# Building an antibody interface on an anti-sigma factor antagonist

## The starting design and how it sits

Our target is an anti-sigma factor antagonist from an unclassified member of the Acidobacteriota. The binder is an antibody Fv, with heavy-chain residues marked H: and light-chain residues marked L:. Numbering runs sequentially along each chain. Every structure and binding outcome here is computed from structural models; none is measured.

Target: MAQPRLELEKLAGSDGDRLILGLKGPLSVETVPNFIQTVRPERAAHLILEMSGVSFLDSAGVGALVQLFVHRRNKGQTFALAGLTHQGSAIIQVAGLRKLFPTYASSEEALASGNH

Starting binder: VH: QVQLVQSGAEVKKPGSSVKVSCKASGGNFEKSVFGWVRQAPGQGLEWVGSVLPVVDLANYARKFQGRVTITADKSSNIAYMELTSLRFEDTAVYYCARDSRDDDDDLSYLNELRFDVWGQGTTVTVSS VL: QSALTQPPSASGSPGQSVTISCTGTYNDVRYMNFVSWYQQHAGKVPKLMIFEASKRPSGVPDRFSGSKSGNTASLTVSGLQAEDEADYYCSSAGKLVLTLVFGGGTKLTVL

This is the structural model for those sequences.
């Protein structure tokens, strides 16, 4: 059987200030290790994950998002989600995570929020 | 080295509340996960809920939703479980337990809890 | 009500091997990778014996081994000794972060 794949694509930004990463595929127990390995080293001051391509999110995926939030907060860096699907939004809400990091309907809204 | 010491036994009336404390020593309190597990007389282990102190995130078994609050005081290294609206069937030993992994680089254990350190247990008896 | 099913009892004679099963009642086999096993002697606190389906914490004898196949995890106790008489619980991840479920427990008797 083929392994599930999660693809990451830089949609906008640079390592120095703001970075938007688009995710495509499931964020779940099989894909989390590669996701963490790819995203955790990012040095951008402000990271936005564009999640519209993530149609399946389980507890392992949520755990990875919490891990990244804590890691970045410890370095004075920000972390936000954009474009969650209905399933992703429901899981984030049930897990109690809306208080931890901002979620936006789109990456455009996330960028507009950060332009104070 | 890593140790959990719980508050003493409680006798409570139905409809009241109990708050059990769990003092942790050793390890990194903030990055450890603290769980509460109960065991009624002659029964098996039942998970009640867990907390991750570093972000004040807690989740609970569905059975206890609305009656339980699990918190952690990072300044004193004490985890708490408060259970309200007590019933006779809440009579049990209540354990605090710890996933004592505290590697600064890895919180992957949030979806794979393993409790490697246990408190001595606190007996809560609900009787009229 | 547990989502993990264990036989209520198991037994063996000294020197034999005994296997205790833990079967998930929900069809998400991915979480069987996170099964842990706990030993609890009468009147004592539980002790972690196996984690991540097959790994042993430091200090746990190698005669305790874990495995998984499909939706079932197994704890095998080889070279059975009298002190192995205890209750054994499996656990696995719940649906959300910071959540966990226990199996109903298996009382192991050494004959």
């Amino acid at each position: 059987m083929a392994q599930p794949r999660l693809e990451l694509e830089k949609l906008a930004g640079s390592d120095g200030d703001r970075l938007i990463l688009g995710l495509k595929g499931p964020l779940s127990v099989e894909t989390v290790p590669n996701f963490i390995q790819t995203v955790r080293p990012e040095r951008a001051a402000h990271l936005i994950l564009e999640m519209s391509g993530v149609s399946f999110l389980d507890s392992a995926g949520v755990g990875a998002l919490v891990q990244l939030f804590v890691h970045r907060r410890n370095k004075g860096q920000t972390f936000a989600l954009a474009g969650l699907t209905h399933q992703g939004s429901a899981i984030i809400q049930v897990a109690g995570l809306r208080k931890l990091f901002p979620t936006y309907a789109s990456s455009e809204e996330a960028l507009a929020s950060g332009n104070h | 080295q890593v140790q959990l010491v719980q508050s003493g036994a409680e006798v409570k009336k139905p409809g009241s509340s109990v708050k059990v404390s769990c003092k942790a020593s050793g390890g990194n309190f903030e990055k450890s996960v603290f769980g509460w597990v109960r065991q009624a007389p002659g029964q098996g282990l039942e998970w009640v809920g867990s907390v991750l102190p570093v972000v004040d995130l807690a989740n609970y078994a569905r059975k206890f939703q609305g009656r339980v609050t699990i918190t952690a005081d990072k300044s004193s290294n004490i985890a708490y479980m408060e259970l309200t609206s007590l019933r006779f069937e809440d009579t049990a030993v209540y354990y605090c337990a710890r996933d004592s992994r505290d590697d600064d680089d890895d919180l992957s254990y949030l979806n794979e809890l393993r409790f490697d350190v246990w408190g001595q247990g606190t007996t809560v008896t609900v009787s009229s | 009500q547990s989502a993990l099913t264990q036989p209520p009892s198991a037994s063996g004679s000294p020197g034999q091997s005994v296997t205790i099963s833990c079967t998930g009642t929900y069809n998400d086999v991915r979480y069987m990778n996170f099964v842990s096993w706990y030993q609890q002697h009468a009147g004592k606190v539980p002790k972690l014996m196996i984690f991540e389906a097959s790994k042993r914490p430091s200090g746990v004898p190698d005669r305790f081994s874990g495995s998984k196949s499909g939706n079932t995890a197994s704890l095998t106790v080889s070279g059975l000794q009298a002190e192995d008489e205890a209750d054994y619980y499996c656990s696995s991840a719940g649906k959300l972060v910071l959540t966990l479920v226990f199996g109903g427990g298996t009382k192991l008797t050494v004959l």

The binder sits on a largely greasy, helical face of the target. CDR-H2 lies over one end: H:V54 packs on the target's V70, H:V55 on its F69 and L100, and H:L57 on its L97. The backbones of H:V54 and H:D56 hydrogen-bond to the target's R73 and K99. CDR-H3 crosses the middle, where H:D105 forms a salt bridge with the target's R40, and H:L107 and H:L110 pack nearby. The light chain covers the other side, with L:L96 on the target's V94 and L:V97 on its V62.

## H:N111F, L:R30N, L:K95P

The first mutant carries three swaps. In CDR-H3, H:N111 packs on the target's S59 and A60. In CDR-L1, L:R30 makes a salt bridge with the target's E30 and packs on V29. In CDR-L3, L:K95 only grazes S59.

For the binder in complex with the target, this triple mutant is predicted to be an affinity-reducing change, and a large one. The starting design stays as the incumbent. The model finds no dependable placement for the new side chains. One possible reason is size: phenylalanine is much bulkier than the asparagine it replaces beside S59 and A60.

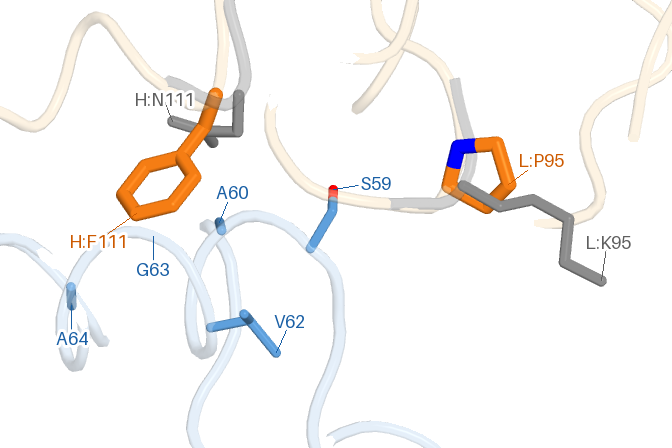
Close-up of H:N111F and L:K95P, old side chains gray and new ones orange, with the target's S59, A60, V62, G63 and A64 in blue and the mutant laid onto the earlier design's pose. These views use one predicted model apiece and draw its polar contacts as dashes; the text goes by what most predictions agree on, which may be fewer bonds.

## H:L107R, L:Y31F, L:L96R

Next, H:L107 in CDR-H3 packs on the target's Q67 and V70, L:Y31 in CDR-L1 hydrogen-bonds to its D58, and L:L96 in CDR-L3 packs on its V94. All three are swapped together.

With these swaps in place, predicted binding falls, and by a lot, so the incumbent stands. Again the mutant has no trustworthy pose. The likely trouble is charge: two arginines replace leucines that sit against nonpolar target side chains.

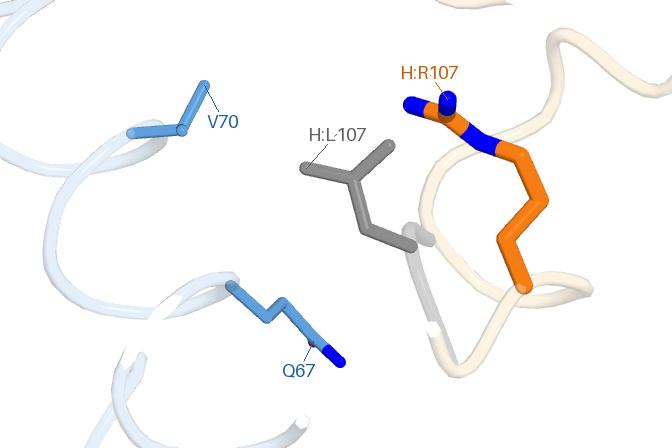
Close-up of H:L107R beside the target's Q67 and V70, with the mutant laid onto the earlier design's pose.

## H:V54W, L:R30L

H:V54 in CDR-H2 packs on the target's V70, and its backbone bonds to R73. L:R30 has its salt bridge to the target's E30. This mutant swaps both.

It is the double mutant whose binding to the target is assessed here, and that binding is predicted to be far weaker than the incumbent's. The incumbent is kept. No reliable pose emerges, so the contacts cannot say which swap matters. Tryptophan's bulk in valine's place is one plausible cause.

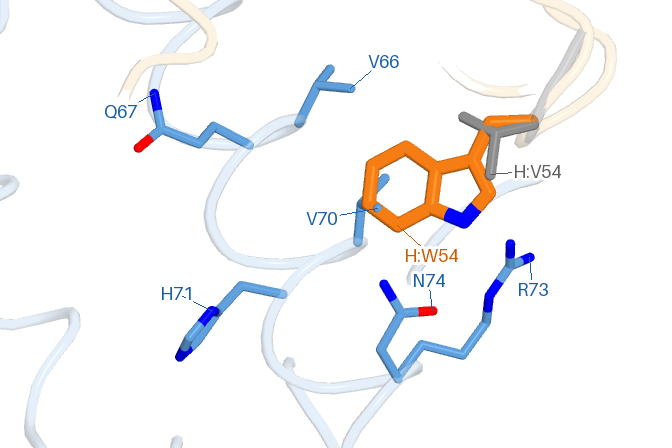
Close-up of H:V54W beside the target's V66, Q67, V70, H71, R73 and N74, with the mutant laid onto the earlier design's pose.

## H:D104E, H:D106H, H:S108F

Three CDR-H3 swaps come together here. In the incumbent, H:D104 brushes the target's R40, H:D106 brushes R40 and Q67, and H:S108 brushes Q67. None has a firm contact.

Of the two, the incumbent and the triple mutant, the better predicted binder of the target is the mutant. It becomes the new incumbent. H:F108 now packs on the target's V32, I36 and Q67, while H:E104 hydrogen-bonds to H71 and N74. H:H106 finds no steady partner. A large aromatic ring suits this greasy patch better than serine, which probably helps, though the swaps are not separated.

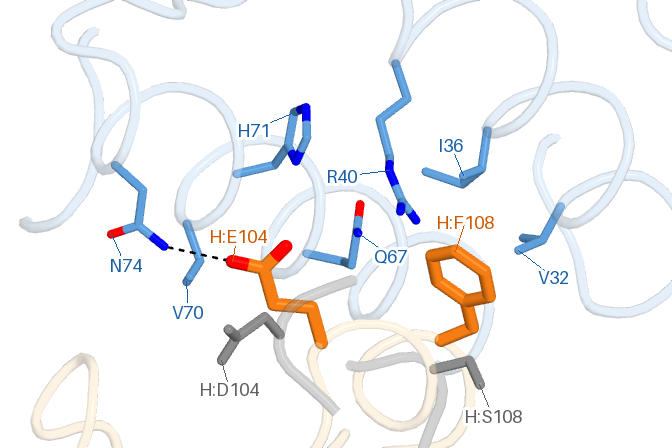
Close-up of H:S108F and H:D104E beside the target's V32, I36, R40, Q67, V70, H71 and N74.

## H:V54Q, H:D56Y, L:K95L

Back to CDR-H2, where the backbones of H:V54 and H:D56 bond to the target's R73 and K99, and H:V54 also packs on V70. L:K95, in CDR-L3, still only grazes S59. All three are swapped.

The predicted binding call for this mutant against the target is a loss, and the incumbent remains. H:Q54 keeps V70, but both backbone hydrogen bonds disappear. Their loss may well be the cost. L:L95 touches no more than the lysine did.

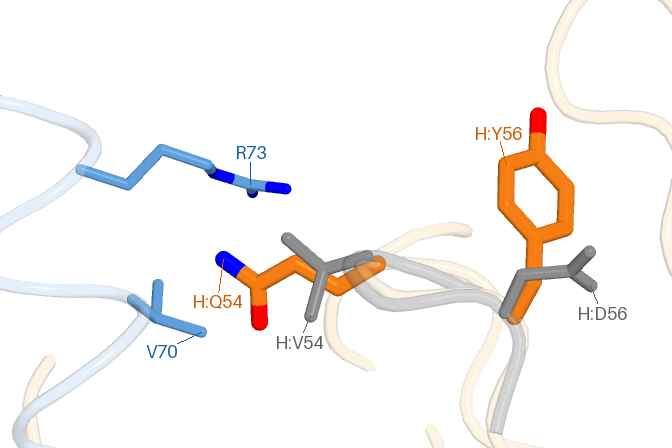
Close-up of H:V54Q and H:D56Y beside the target's V70 and R73.

## H:L107Y, L:V97F

This mutant swaps H:L107, which packs on the target's Q67 and V70, and L:V97 in CDR-L3, which packs on S59 and V62.

For the binder in complex with the target, the pair is predicted to be an affinity-enhancing change, and both swaps are carried forward. H:Y107 now packs on the target's G63, V66 and Q67, and L:F97 on V62, G63 and V66. Greater nonpolar surface from the phenylalanine is a likely contributor, but the pair is not split.

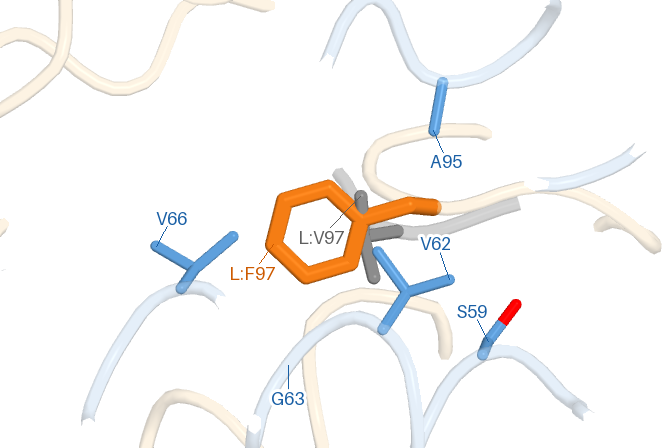
Close-up of L:V97F beside the target's S59, V62, G63, V66 and A95.

## H:F108N, L:L96E, L:F97Y

Now H:F108, packed on the target's V32, I36, A64 and Q67, is swapped along with two CDR-L3 neighbors: L:L96, on V94, and L:F97, on V62, G63 and V66.

With these swaps in place, predicted binding falls steeply, and the incumbent holds. H:N108 keeps V32 and hydrogen-bonds to Q67, but loses I36 and A64. L:E96 loses V94, and L:Y97 shifts to A95. Polar and charged groups seem a poor replacement for greasy packing here.

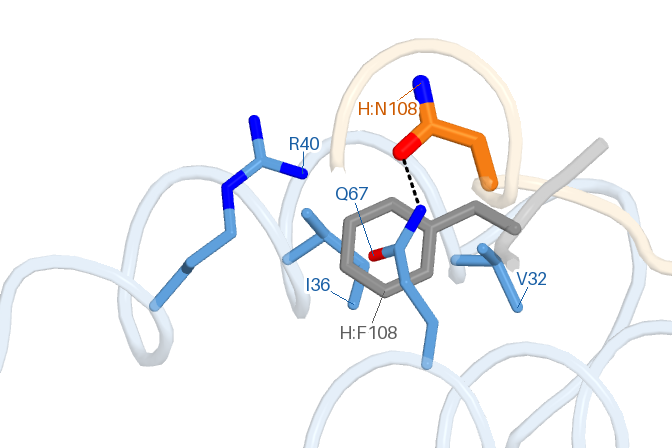
Close-up of H:F108N beside the target's V32, I36, R40 and Q67, with the old binder laid onto the new pose.

## H:L52I, L:L96I, L:F97Y

The swap L:F97Y returns in different company. H:L52, in CDR-H2, brushes the target's V66; L:L96 packs on V94; L:F97 covers V62, G63 and V66.

It is this triple mutant whose binding is assessed here, and that binding is predicted to be on par with the incumbent's. The incumbent is retained. L:I96 keeps V94, and L:Y97 keeps its three partners and adds S59. Similar side chains preserving similar contacts would fit a level result.

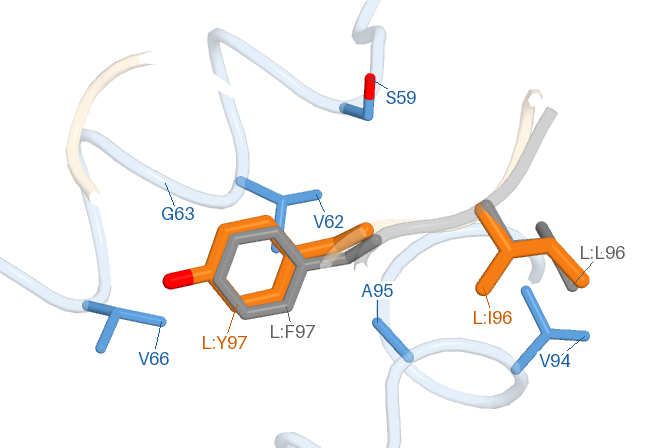
Close-up of L:F97Y and L:L96I beside the target's S59, V62, G63, V66, V94 and A95.

## H:N59W, H:N111Q

H:N59, in CDR-H2, brushes the target's V94, and H:N111 packs on S59. Both are swapped.

Of the two, the incumbent and this mutant, the better predicted binder is neither, so the incumbent stays. H:W59 finds no steady contact. H:Q111 still packs on the target's S59 and now hydrogen-bonds to it, as might be expected from another uncharged polar side chain. Light-chain contacts rearrange too, without a clear net effect.

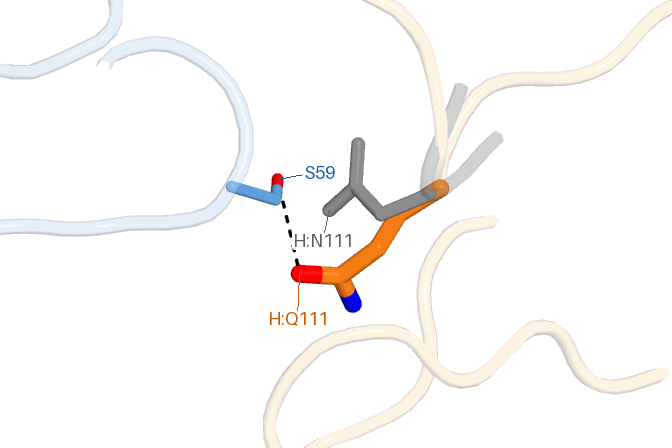
Close-up of H:N111Q beside the target's S59.

## L:L96M, L:F97Q

Two CDR-L3 swaps: L:L96 sits on the target's V94, and L:F97 on V62, G63 and V66.

The predicted binding call for this pair is a loss, and the incumbent is unchanged. L:M96 keeps V94. L:Q97 hydrogen-bonds to the backbone of the target's S59 and still packs on V62, but gives up G63 and V66. Losing the aromatic ring's nonpolar cover probably outweighs the new bond.

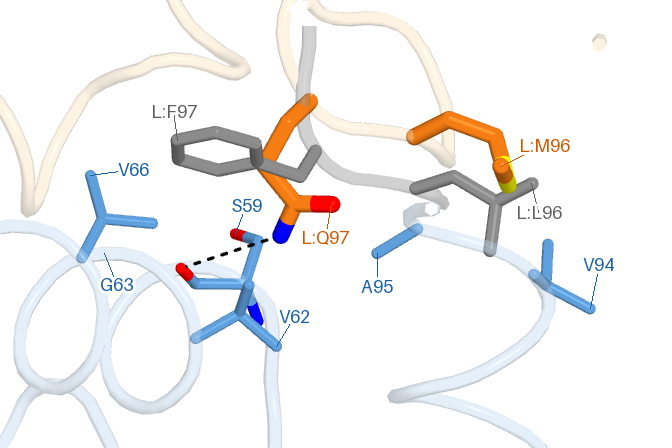
Close-up of L:F97Q and L:L96M beside the target's S59, V62, G63, V66, V94 and A95.

## H:Y107S, H:N111Q, L:L96Y

H:Y107 packs on the target's G63, V66 and Q67, H:N111 on S59, and L:L96 on V94. All three change.

For the binder in complex with the target, this is predicted to be an affinity-neutral change, and the incumbent stays. H:S107 merely brushes Q67, H:Q111 moves to A60, and L:Y96 keeps V94. L:Y31 also regains a hydrogen bond to D58. The contacts don't explain why losing so much at H:107 costs so little.

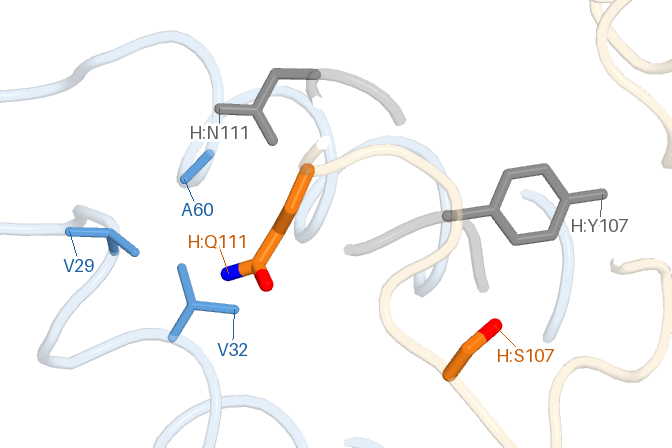
Close-up of H:Y107S and H:N111Q beside the target's V29, V32 and A60, with the old binder laid onto the new pose.

## H:Y107Q, L:R30H

H:Y107 is swapped again, from the same three contacts, together with L:R30 and its salt bridge to the target's E30.

With both swaps in place, predicted binding falls, and the incumbent remains. H:Q107 has no steady contact, while L:H30 packs on V29 and E30 and hydrogen-bonds to E30. Since serine at H:107 came out level, the lost tyrosine contacts alone are a weak explanation. The packing also lost between H:F108 and Q67, and between L:L96 and V94, may matter more.

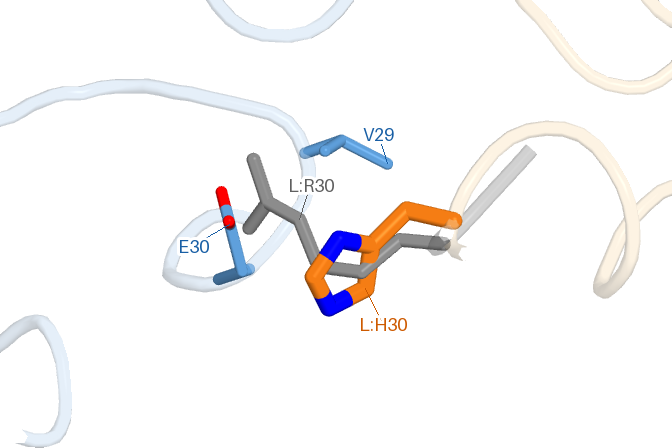
Close-up of L:R30H beside the target's V29 and E30, with the old binder laid onto the new pose.

## H:Y109S, H:N111Q, L:R30N

H:Y109, in CDR-H3, has no steady contact. H:N111 packs on the target's S59, and L:R30 has its salt bridge to E30. This mutant swaps all three.

It is this mutant whose binding is assessed here, and that binding is predicted to be stronger than the incumbent's. It takes over as the incumbent. H:S109 and L:N30 touch nothing steadily, and H:Q111 moves to V29. Elsewhere, H:E104 packs on R40 and H:D105 hydrogen-bonds to Q67. Those polar gains may help, but the contacts explain the result only partly.

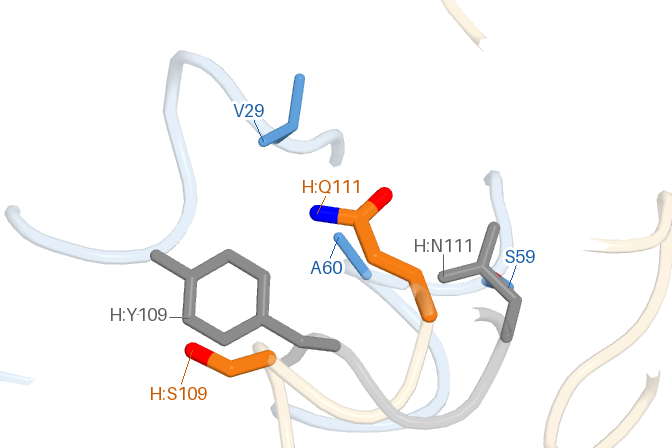
Close-up of H:N111Q and H:Y109S beside the target's V29, S59 and A60.

## H:Y107F, H:Q111E, L:L96D

In the incumbent, H:Y107 packs on the target's Q67, H:Q111 on V29 and L:L96 on V94. All three are swapped.

Of the two, the better predicted binder is the incumbent, by a wide margin, and it stays. H:F107 only brushes Q67, H:E111 packs on V29 and A60, and L:D96 loses V94. H:F108 also lets go of V32 and I36. A charged aspartate in a greasy contact is a likely part of the problem.

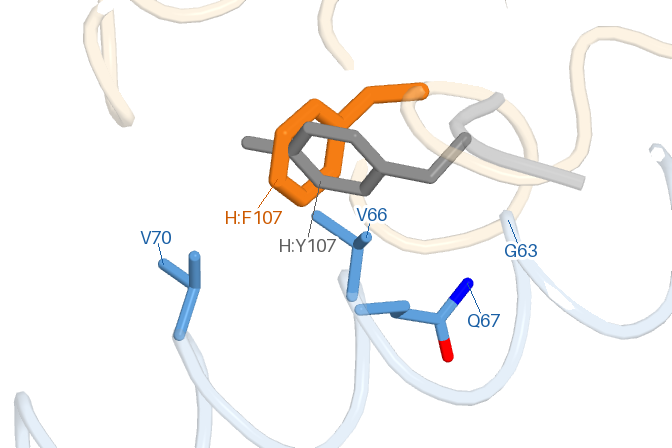
Close-up of H:Y107F beside the target's G63, V66, Q67 and V70.

## H:D56E, H:F108Q, L:F97Y

H:D56 has its backbone bond to the target's K99, H:F108 packs on V32, I36, G63, A64 and Q67, and L:F97 on V62, G63 and V66. Each is swapped.

The predicted binding call for this mutant is a loss, and a large one; the incumbent is kept. H:E56 retains the K99 bond, and L:Y97 retains its packing. H:Q108 keeps only V32. Replacing the aromatic ring with a polar chain is therefore the likeliest cause.

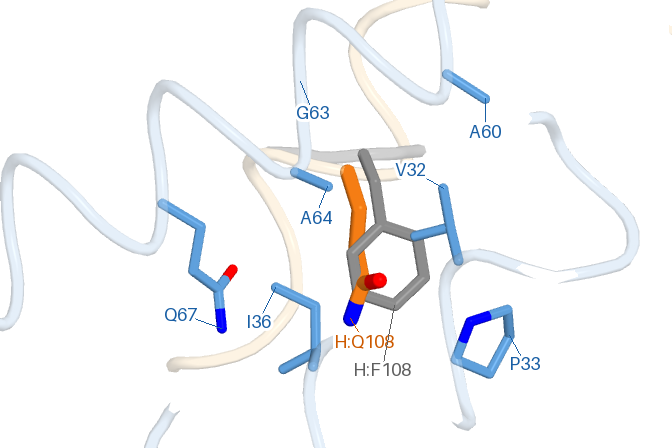
Close-up of H:F108Q beside the target's V32, P33, I36, A60, G63, A64 and Q67.

## The best design

The best design is the mutant that brought in H:Y109S, H:N111Q and L:R30N, on top of H:D104E, H:D106H, H:L107Y, H:S108F and L:V97F. It is predicted to bind far better than the starting design, with a confidently modelled interface.

Final binder: VH: QVQLVQSGAEVKKPGSSVKVSCKASGGNFEKSVFGWVRQAPGQGLEWVGSVLPVVDLANYARKFQGRVTITADKSSNIAYMELTSLRFEDTAVYYCARDSRDDEDHYFSLQELRFDVWGQGTTVTVSS VL: QSALTQPPSASGSPGQSVTISCTGTYNDVNYMNFVSWYQQHAGKVPKLMIFEASKRPSGVPDRFSGSKSGNTASLTVSGLQAEDEADYYCSSAGKLFLTLVFGGGTKLTVL

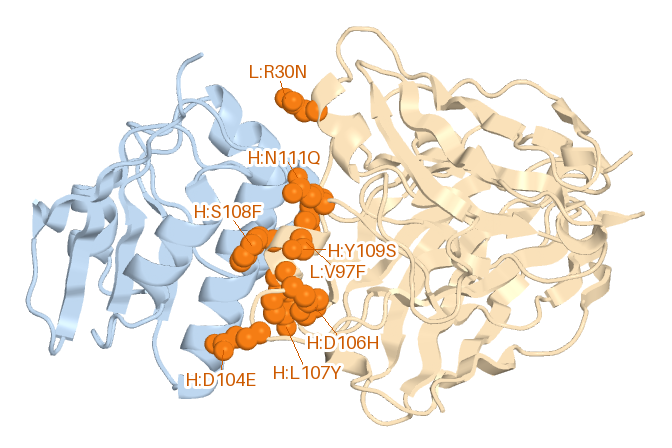
The whole final complex, target pale blue and binder pale orange, with the side chains that differ from the start shown as orange spheres.

## What this target wants from a binder

The predictions favor a large aromatic at H:108, set against the target's V32, I36, G63, A64 and Q67. Both polar replacements there come with large predicted losses, though always alongside other swaps. L:97 also favors an aromatic over V62, G63 and V66: tyrosine can be tolerated, while glutamine appears in a losing pair. L:96 favors an uncharged, mostly nonpolar side chain on V94. Isoleucine and tyrosine sit in level mutants, whereas arginine, glutamate and aspartate appear only in large losses.

In CDR-H2, the predictions favor keeping H:V54 and H:D56, whose backbones bond to R73 and K99; every mutant changing either is predicted to lose. Near R40, acidic side chains suit the target's positive charge, and the final model has salt bridges from both H:E104 and H:D105.

Other positions give looser lessons. H:111 accepts glutamine, but phenylalanine and glutamate occur only in losing mutants. H:107 is unsettled: tyrosine arrives with a gain, yet serine comes out level. The L:R30 salt bridge looks dispensable, since asparagine there is part of the best design. Above all, avoid putting charge into the greasy contacts, and don't count on a new hydrogen bond to repay lost packing.